# Fitting an antibody to the MIB/HERC2 domain of HECTD1

Let us begin with a tryptophan. It sat on a strand of our target, the MIB/HERC2 domain of the human E3 ubiquitin ligase HECTD1, offering a broad aromatic ring among mostly small or polar neighbours.

Here was the target: VRSQVLKYMVPGARVIRGLDWKWRDQDGSPQGEGTVTGELHNGWIDVTWDAGGSNSYRMGAEGKFDLKLAPGY

And here was the starting antibody Fv: VH: QVQLVQSGAEVKKPGSSVKVSCKASGGTLSYQPVSWVRQAPGQGLEYLGWIIPVNGRPKYNEKFKGRVTITADKSTSTAYMELSSLRSEDTAVYYCARDGFSSSEEYGLAYWGQGTMVTVSS VL: DVVMTQSPLSLPVTLGQPASISCRSSQSLLNNDGYSNLYWFQQRPGQSPRRLIYKASDRASGVPDRFSGSGSGTDFTLKISRVEAEDVGVYYCMQLYRGPYTFGQGTKLEIK

Predicted complex (target, then binder):
């Protein structure tokens, strides 16, 4: 299931916080959507949030998954 | 290589609007943010906002909210910034710049346009 | 807003001597993966800004190795080991950690 989600986590994909999220309000207040802006690299993936700000998130790193696909994506 | 080519200089009267274009060549406008930055004569750099062209979702610096509109046309690989209700304080060079991948040397506004001088005079 | 504070704002340097520019952010720029979301730009007179350093310490392609960046979190430094005439210009730090994205005030480097 998680490995199947990873193949859809490509640049341009729309994401929201996932099960392992621990990053407070980096995704906005209230929590919002972001766009994947870089390729998965060593279990990390880059996101730029609609609320502003860019960061890297675990999609496999440390065995954790910080993001999931946004509804309807 | 990716180049950002901006539209030419403009002279505008107070109260009017200006629309500056930024065309990518040698590559595409895609999922990386395209940012707009301005610089008044003799002053520092000031961030206006950004857009991710693939989804058309702009974000604005609140200082300019209501006066700035940022759009993109991915079919022509062109981003636009429009500033309305121009004031003499808006006289500046306007730059577009594009982010890259964090896993590449293109990260962090790696590509800048040549700048567009906008002069607002009464 | 994240406030970026540079010092000094004016930096006269003797040709061939080192130069150092400080940048401090009002909050941590440390990304989740351990890198800092801090960038250095050079703007030569009459030109567009040019990126020198990304991720606080990584030198961009084509940038001479006399330029180096260091620091993490809130305190960052750009160093030029031996200033050359072509280094005249204004240097800016910038953060992409949190919107709105902000620049330092700029440091004008001059040969004295």
């Amino acid at each position: 299931v998680r490995s199947q989600v990873l193949k859809y986590m490509v640049p341009g994909a729309r994401v929201i916080r996932g099960l392992d999220w621990k990053w407070r309000d980096q995704d906005g207040s209230p929590q919002g959507e972001g766009t994947v802006t870089g390729e998965l690299h060593n279990g990390w993936i880059d996101v730029t949030w609609d609320a502003g700000g860019s960061n890297s998130y675990r999609m496999g790193a440390e065995g954790k998954f910080d993001l999931k696909l946004a509804p309807g994506y | 290589q990716v180049q950002l080519v901006q539209s030419g200089a403009e002279v505008k009267k107070p109260g009017s609007s200006v629309k500056v274009s930024c065309k990518a060549s040698g590559g595409t406008l895609s999922y990386q943010p395209v940012s707009w930055v301005r610089q008044a004569p003799g002053q520092g750099l000031e961030y206006l906002g950004w857009i991710i062209p693939v989804n058309g979702r702009p974000k604005y610096n609140e200082k300019f909210k209501g006066r700035v509109t940022i759009t993109a046309d991915k079919s022509t690989s062109t981003a636009y910034m429009e500033l309305s209700s121009l004031r003499s304080e808006d006289t500046a060079v306007y730059y577009c710049a594009r982010d890259g991948f964090s896993s590449s040397e293109e990260y962090g506004l790696a590509y800048w346009g040549q700048g567009t001088m906008v002069t607002v005079s009464s | 807003d994240v406030v970026m504070t540079q010092s000094p704002l004016s930096l006269p340097v003797t040709l061939g001597q080192p130069a150092s520019i400080s940048c401090r952010s009002s909050q941590s720029l440390l990304n989740n993966d351990g890198y800092s979301n801090l960038y250095w730009f050079q703007q030569r007179p009459g030109q567009s800004p040019r990126r020198l350093i990304y991720k606080a310490s990584d030198r961009a392609s084509g940038v001479p190795d006399r330029f180096s960046g260091s620091g993490s979190g809130t305190d960052f430094t750009l160093k030029i080991s031996r200033v050359e005439a072509e280094d005249v210009g204004v240097y800016y730090c910038m953060q992409l950690y949190r919107g709105p994205y902000t620049f330092g005030q700029g440091t004008k480097l001059e040969i004295k």

Every structure and binding effect you will meet was computed, and would need confirming by experiment. H: and L: mark the antibody's heavy and light chains, target residues have no prefix, and numbering runs sequentially along each chain. Each round began from the baseline, the best design so far.

## The second heavy loop and its neighbours

Round 1 put glycine in place of H:Val54, aspartate in place of H:Arg57, and tyrosine in place of both L:Leu96 and L:Arg98. The valine had grazed Gly12, the leucine had paired backbones with Ser54, and the arginines had formed salt bridges with Asp50 and Asp25, respectively. The variant underperformed badly in silico. No reliable pose emerged, perhaps because both bridging charges vanished together.

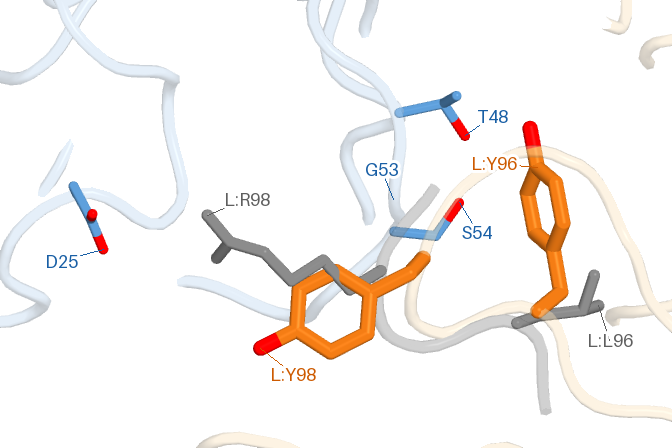
Tyrosines in place of L:Leu96 and L:Arg98 near Asp25 and Ser54, with old side chains gray, new ones orange and target residues blue. Each close-up shows one of several predicted models, with close polar atoms joined by dashes; the text follows the consensus of the predictions, so the two can differ.

Round 2 tried asparagine in place of H:Tyr31, phenylalanine in place of H:Ile52, serine in place of H:Asn55 and tyrosine in place of H:Arg57. The originals had covered Pro11, Arg14, Thr35, Thr37, Thr48 and Asp50. This design was predicted to bind worse. Its placement was uncertain, and no single mutation could be blamed.

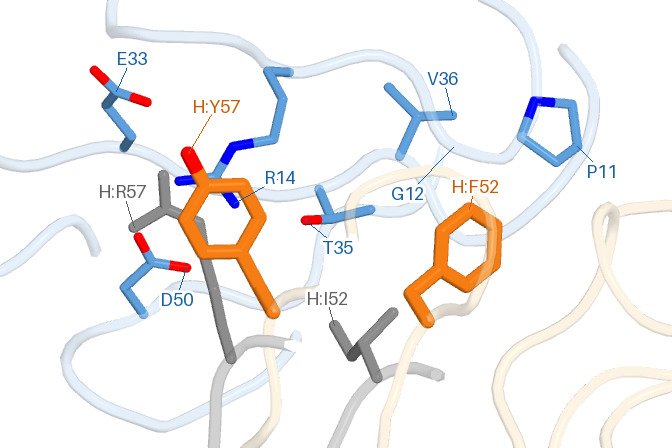
Phenylalanine in place of H:Ile52 and tyrosine in place of H:Arg57, with Arg14, Thr35 and Asp50.

In round 3 came arginine in place of H:Lys59, which had rested on Ala51. The modelled interaction got weaker. Arginine gained a salt bridge with Asp50, but packing on Thr37 and His41 was lost elsewhere, possibly outweighing it.

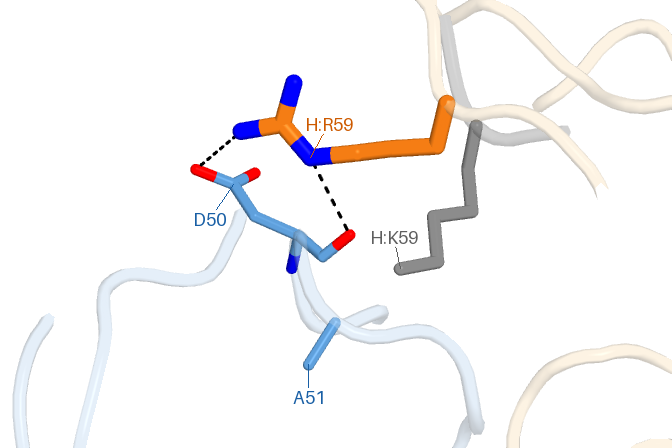
Arginine in place of H:Lys59, beside Asp50 and Ala51.

## The first light loop and the heavy loops across from it

Round 4 put histidine in place of H:Tyr31, phenylalanine in place of H:Tyr107, arginine in place of L:Asp33 and tyrosine in place of L:Asn37. H:Tyr31 had touched Pro11 and Thr37, H:Tyr107 nothing consistently, L:Asp33 Trp44 and Ser56, and L:Asn37 the Ser54 backbone. The combination outperformed the start in silico and became the baseline.

In a shifted pose, histidine kept Pro11, phenylalanine grazed Thr37 and arginine lay against Trp44. The new tyrosine packed on Ser54 and Asn55 and hydrogen-bonded to the backbones of Asn55 and Ser56. Arginine suits aromatic faces, and tyrosine can both cover and bond to a strand, so either may have helped, though neither was introduced alone.

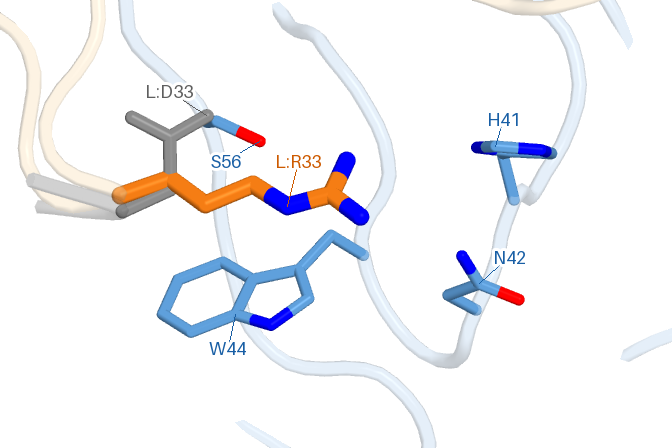
Arginine in place of L:Asp33, with Trp44 and Ser56.

Round 5 brought leucine in place of both H:Val54 and L:Arg33, tryptophan in place of L:Asn32 and arginine in place of L:Tyr37. The valine had skimmed Pro11 and Gly12, L:Arg33 had covered Trp44, and the other two had bonded to Asn55 and Ser56, with L:Asn32 also reaching Gln26. Predicted binding was far worse. No convincing pose remained, plausibly because that hydrogen-bond network was dismantled.

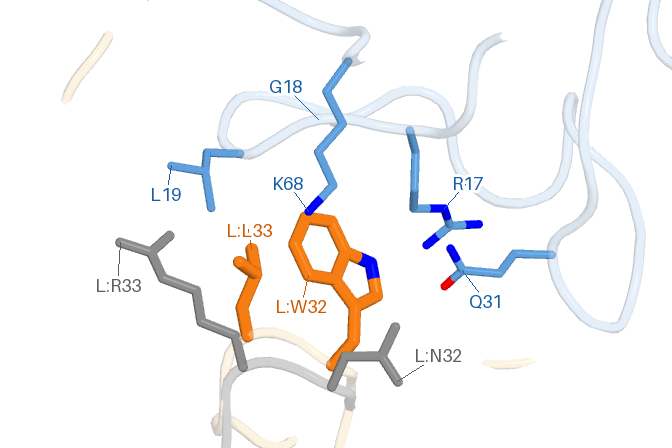
Tryptophan in place of L:Asn32 and leucine in place of L:Arg33, with Arg17 and Leu19, the old binder overlaid on the new pose.

For round 6, picture serine in place of H:Trp50, histidine in place of H:Val54, tyrosine in place of H:Glu105 and threonine in place of H:Phe107. The tryptophan had covered Thr37 and Thr48, the glutamate had bonded to His41, and the others had made glancing contacts. This set underperformed in silico. The pose moved, and of the new residues only histidine even brushed the target, at Gly12. Losing the large ring may have mattered.

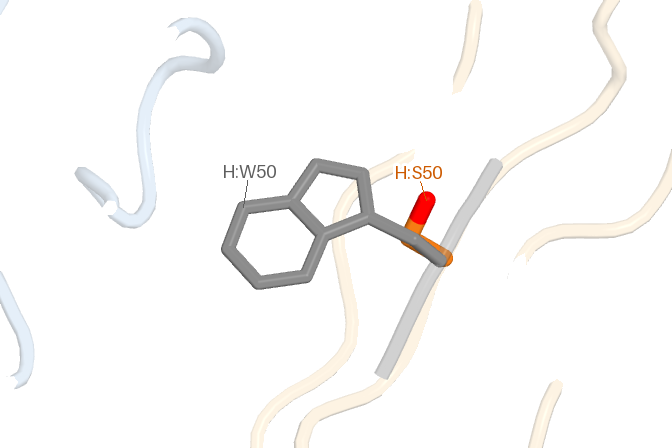
Serine in place of H:Trp50, the old binder overlaid on the new pose, with no target residue near enough to draw.

Round 7 tested serine in place of L:Tyr35, a hydrogen-bond partner of Asp46. The modelled interaction held about level, so the baseline stayed. Serine made no lasting contact, but L:Lys55 formed a salt bridge with Asp46, perhaps compensating.

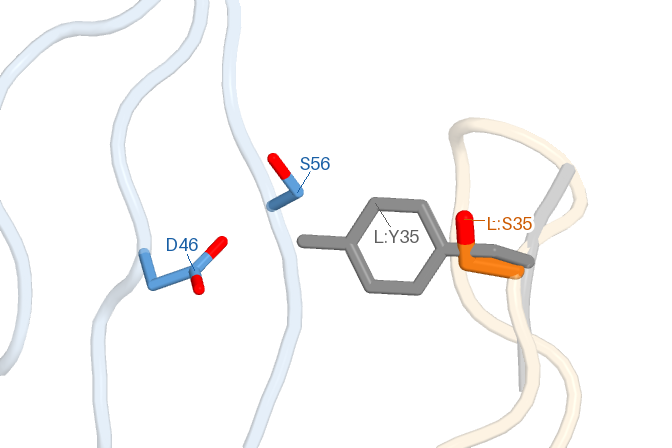
Serine in place of L:Tyr35, with Asp46 and Ser56.

## The patch around Pro11

Round 8 put leucine in place of H:His31, which had leaned on Pro11. The modelled interaction got much weaker, and the antibody found no dependable position. Both histidine and tyrosine had packed here, so the proline may prefer a flat partner to a branched aliphatic one.

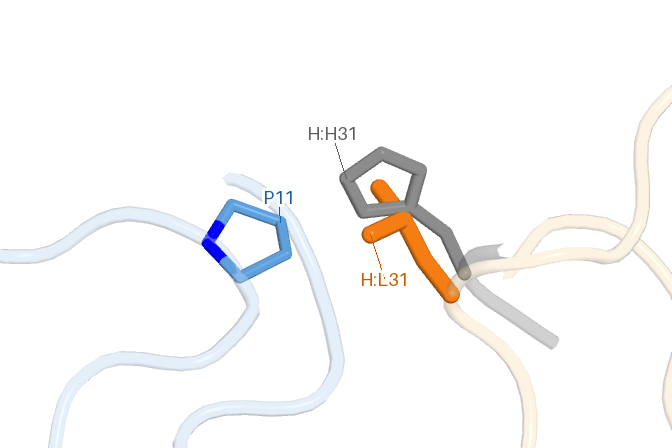
Leucine in place of H:His31, with Pro11, the old binder overlaid on the new pose.

Round 9 paired arginine in place of H:His31 with phenylalanine in place of H:Ile52, whose partners had been Pro11 and Gly12, respectively. Predicted binding hardly changed, and neither was kept. Arginine formed a salt bridge with Glu39, while phenylalanine spread across Pro11, Gly12, Thr35 and Thr37. Light-chain hydrogen bonds lost at Asp46 and Ser54 may have cancelled those gains.

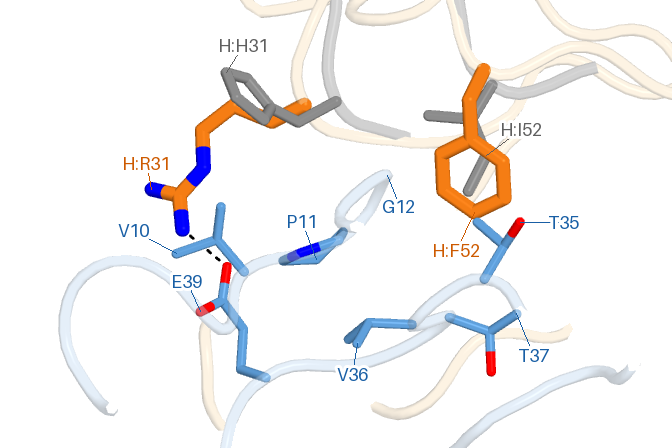
Arginine in place of H:His31 and phenylalanine in place of H:Ile52, with Pro11, Thr35 and Glu39.

## The strands from Trp44 to Ser56

Round 10 tried threonine in place of L:Gly99, which had paired backbones with Gly52. It performed comparably in silico and was set aside. Threonine kept that bond and added another to Gly52, but contacts lost elsewhere with Asp46 and Ser54 possibly offset it.

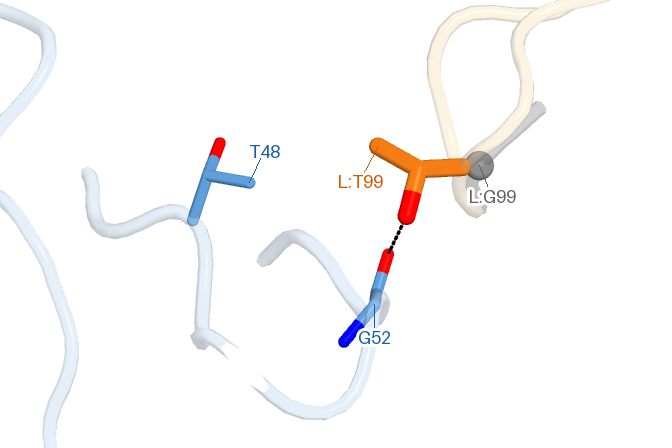
Threonine in place of L:Gly99, with Thr48 and Gly52.

Round 11 combined serine in place of H:Trp50, tyrosine in place of H:Arg57, asparagine in place of H:Phe107 and histidine in place of L:Tyr35. In turn, the originals had covered Thr37 and Thr48, pressed against Arg14, grazed Thr37 and bonded to Asp46. The design was predicted to bind worse. Tyrosine met Asp50 and asparagine bonded to Asp46, while serine and histidine lacked stable partners. As in round 6, the missing tryptophan was a suspect, though never isolated.

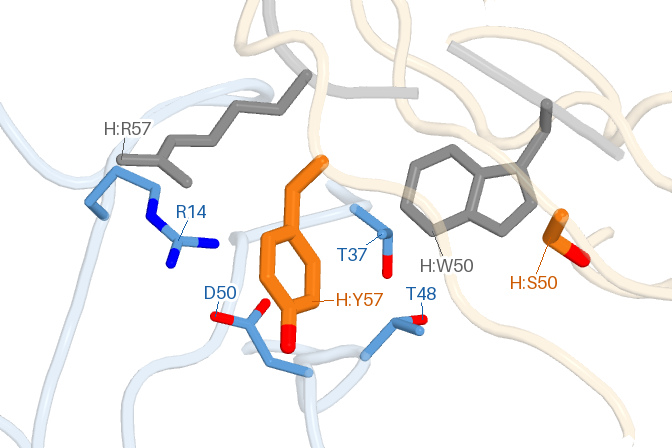
Serine in place of H:Trp50 and tyrosine in place of H:Arg57, with Arg14, Thr48 and Asp50.

Round 12 put threonine in place of L:Arg33, the residue lying on Trp44. This underperformed severely in silico, leaving no trustworthy pose. A short, branched, neutral side chain probably could not reproduce arginine's contact with the indole.

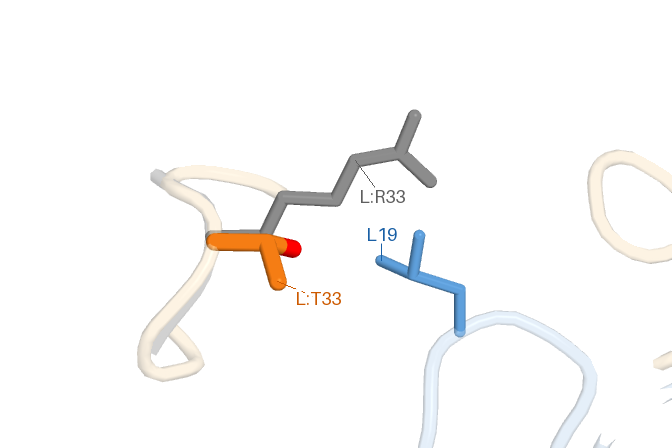
Threonine in place of L:Arg33, with Leu19, the old binder overlaid on the new pose.

Round 13 brought tyrosine in place of H:His31, proline in place of H:Ser104, aspartate in place of L:Tyr37 and phenylalanine in place of L:Tyr97. The histidine had touched Pro11, the serine had skimmed Glu39, His41 and Asp46, and both tyrosines had held the Ser54 strand. The modelled interaction became far weaker. Without a settled pose we could only speculate, but aspartate removed a ring and may have been repelled by Asp46.

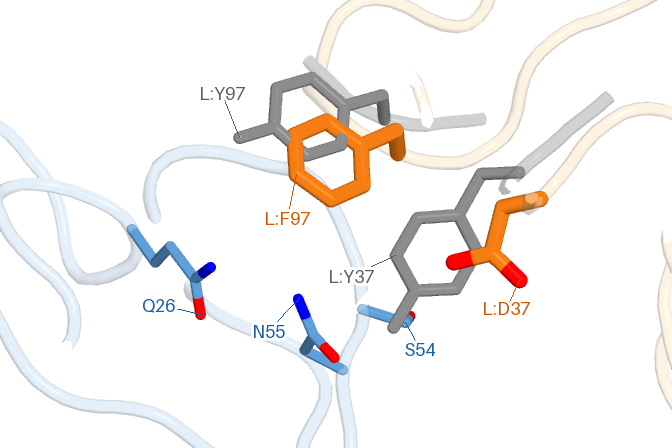
Aspartate in place of L:Tyr37 and phenylalanine in place of L:Tyr97, with Ser54 and Asn55, the old binder overlaid on the new pose.

Round 14 put glutamate in place of L:Tyr35, which had bonded to Asp46, and asparagine in place of L:Arg98, which had brushed Ala51 through Gly53. The pair was predicted to bind better and became the baseline. Asparagine hydrogen-bonded to the Gly53 backbone, glutamate had no regular partner, and L:Lys55 bridged to Asp46. Recall that this bridge appeared without net benefit in round 7, which hinted at a role for asparagine without proving one.

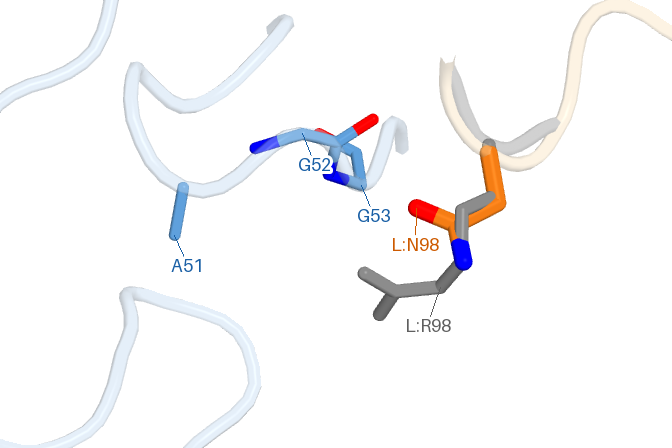
Asparagine in place of L:Arg98, with Ala51, Gly52 and Gly53.

## The threonine cluster and the Ser54 strand

Round 15 tested arginine in place of H:Pro33, which had only skimmed Thr37. The modelled interaction got stronger, and the mutation joined the baseline. Arginine merely grazed Thr37 and Thr48, so the contacts did not explain the gain.

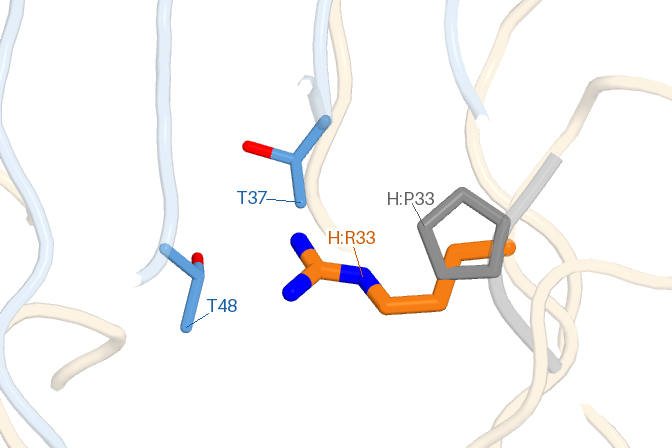
Arginine in place of H:Pro33, with Thr37 and Thr48.

In round 16 came serine in place of H:Asn55, which had bonded to Thr35 and the Gly12 backbone. Predicted binding was much the same, and asparagine stayed. Serine kept only the packing on Gly12, but new bonds from the third heavy loop to Glu39 and His41 may have compensated.

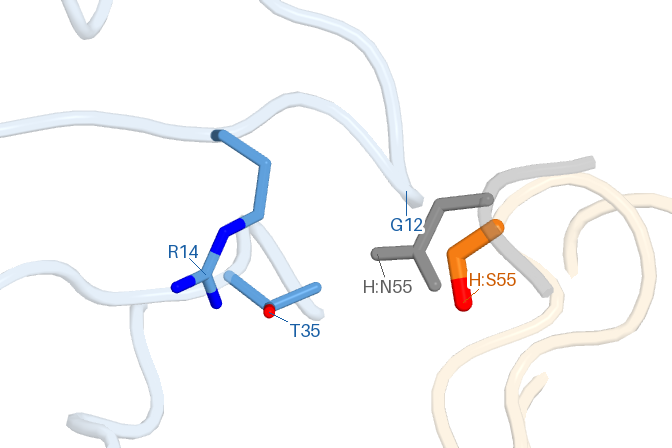
Serine in place of H:Asn55, with Gly12, Arg14 and Thr35.

Round 17 tried leucine in place of L:Tyr97, a backbone partner of Ser54. It roughly matched the baseline in silico and was not adopted. The pose shifted, leaving leucine loosely against Gly53 through Asn55, while H:Arg33 bonded to Ser54, perhaps making up the difference.

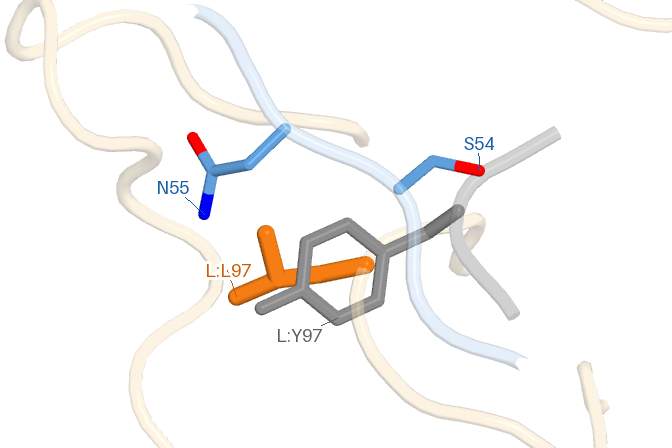
Leucine in place of L:Tyr97, with Ser54 and Asn55.

## The whole interface

The best design carried the mutations of rounds 4, 14 and 15. It had a confidently modelled interface and was predicted to bind far better than the start.

Here was its sequence: VH: QVQLVQSGAEVKKPGSSVKVSCKASGGTLSHQRVSWVRQAPGQGLEYLGWIIPVNGRPKYNEKFKGRVTITADKSTSTAYMELSSLRSEDTAVYYCARDGFSSSEEFGLAYWGQGTMVTVSS VL: DVVMTQSPLSLPVTLGQPASISCRSSQSLLNNRGESYLYWFQQRPGQSPRRLIYKASDRASGVPDRFSGSGSGTDFTLKISRVEAEDVGVYYCMQLYNGPYTFGQGTKLEIK

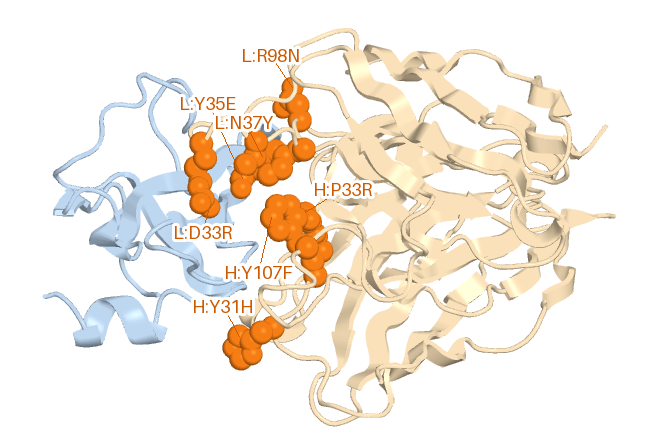
The final complex, target pale blue and binder pale orange, with side chains that differ from the start as orange spheres.

So what did this target want? In the first light loop, the predictions favored a long cation against Trp44, supplied by L:Arg33, a compact amide bonding to Gln26 and Asn55, supplied by L:Asn32, and a hydrogen-bonding aromatic over Ser54 and Asn55, supplied by L:Tyr37. Nearby, L:Tyr97, L:Asn98 and L:Gly99 held the backbone from Gly52 to Ser54, with some side-chain freedom at the outer two, and L:Lys55 answered the charge of Asp46.

On the heavy chain, they favored a flat ring such as H:His31 on Pro11, the broad H:Trp50 over Thr48 and, for unclear reasons, H:Arg33. They argued against leucine in place of H:His31, threonine in place of L:Arg33 and, less directly, shrinking H:Trp50 or putting a charge in place of L:Tyr37. Nor did they reward an added salt bridge when other contacts were lost along the way.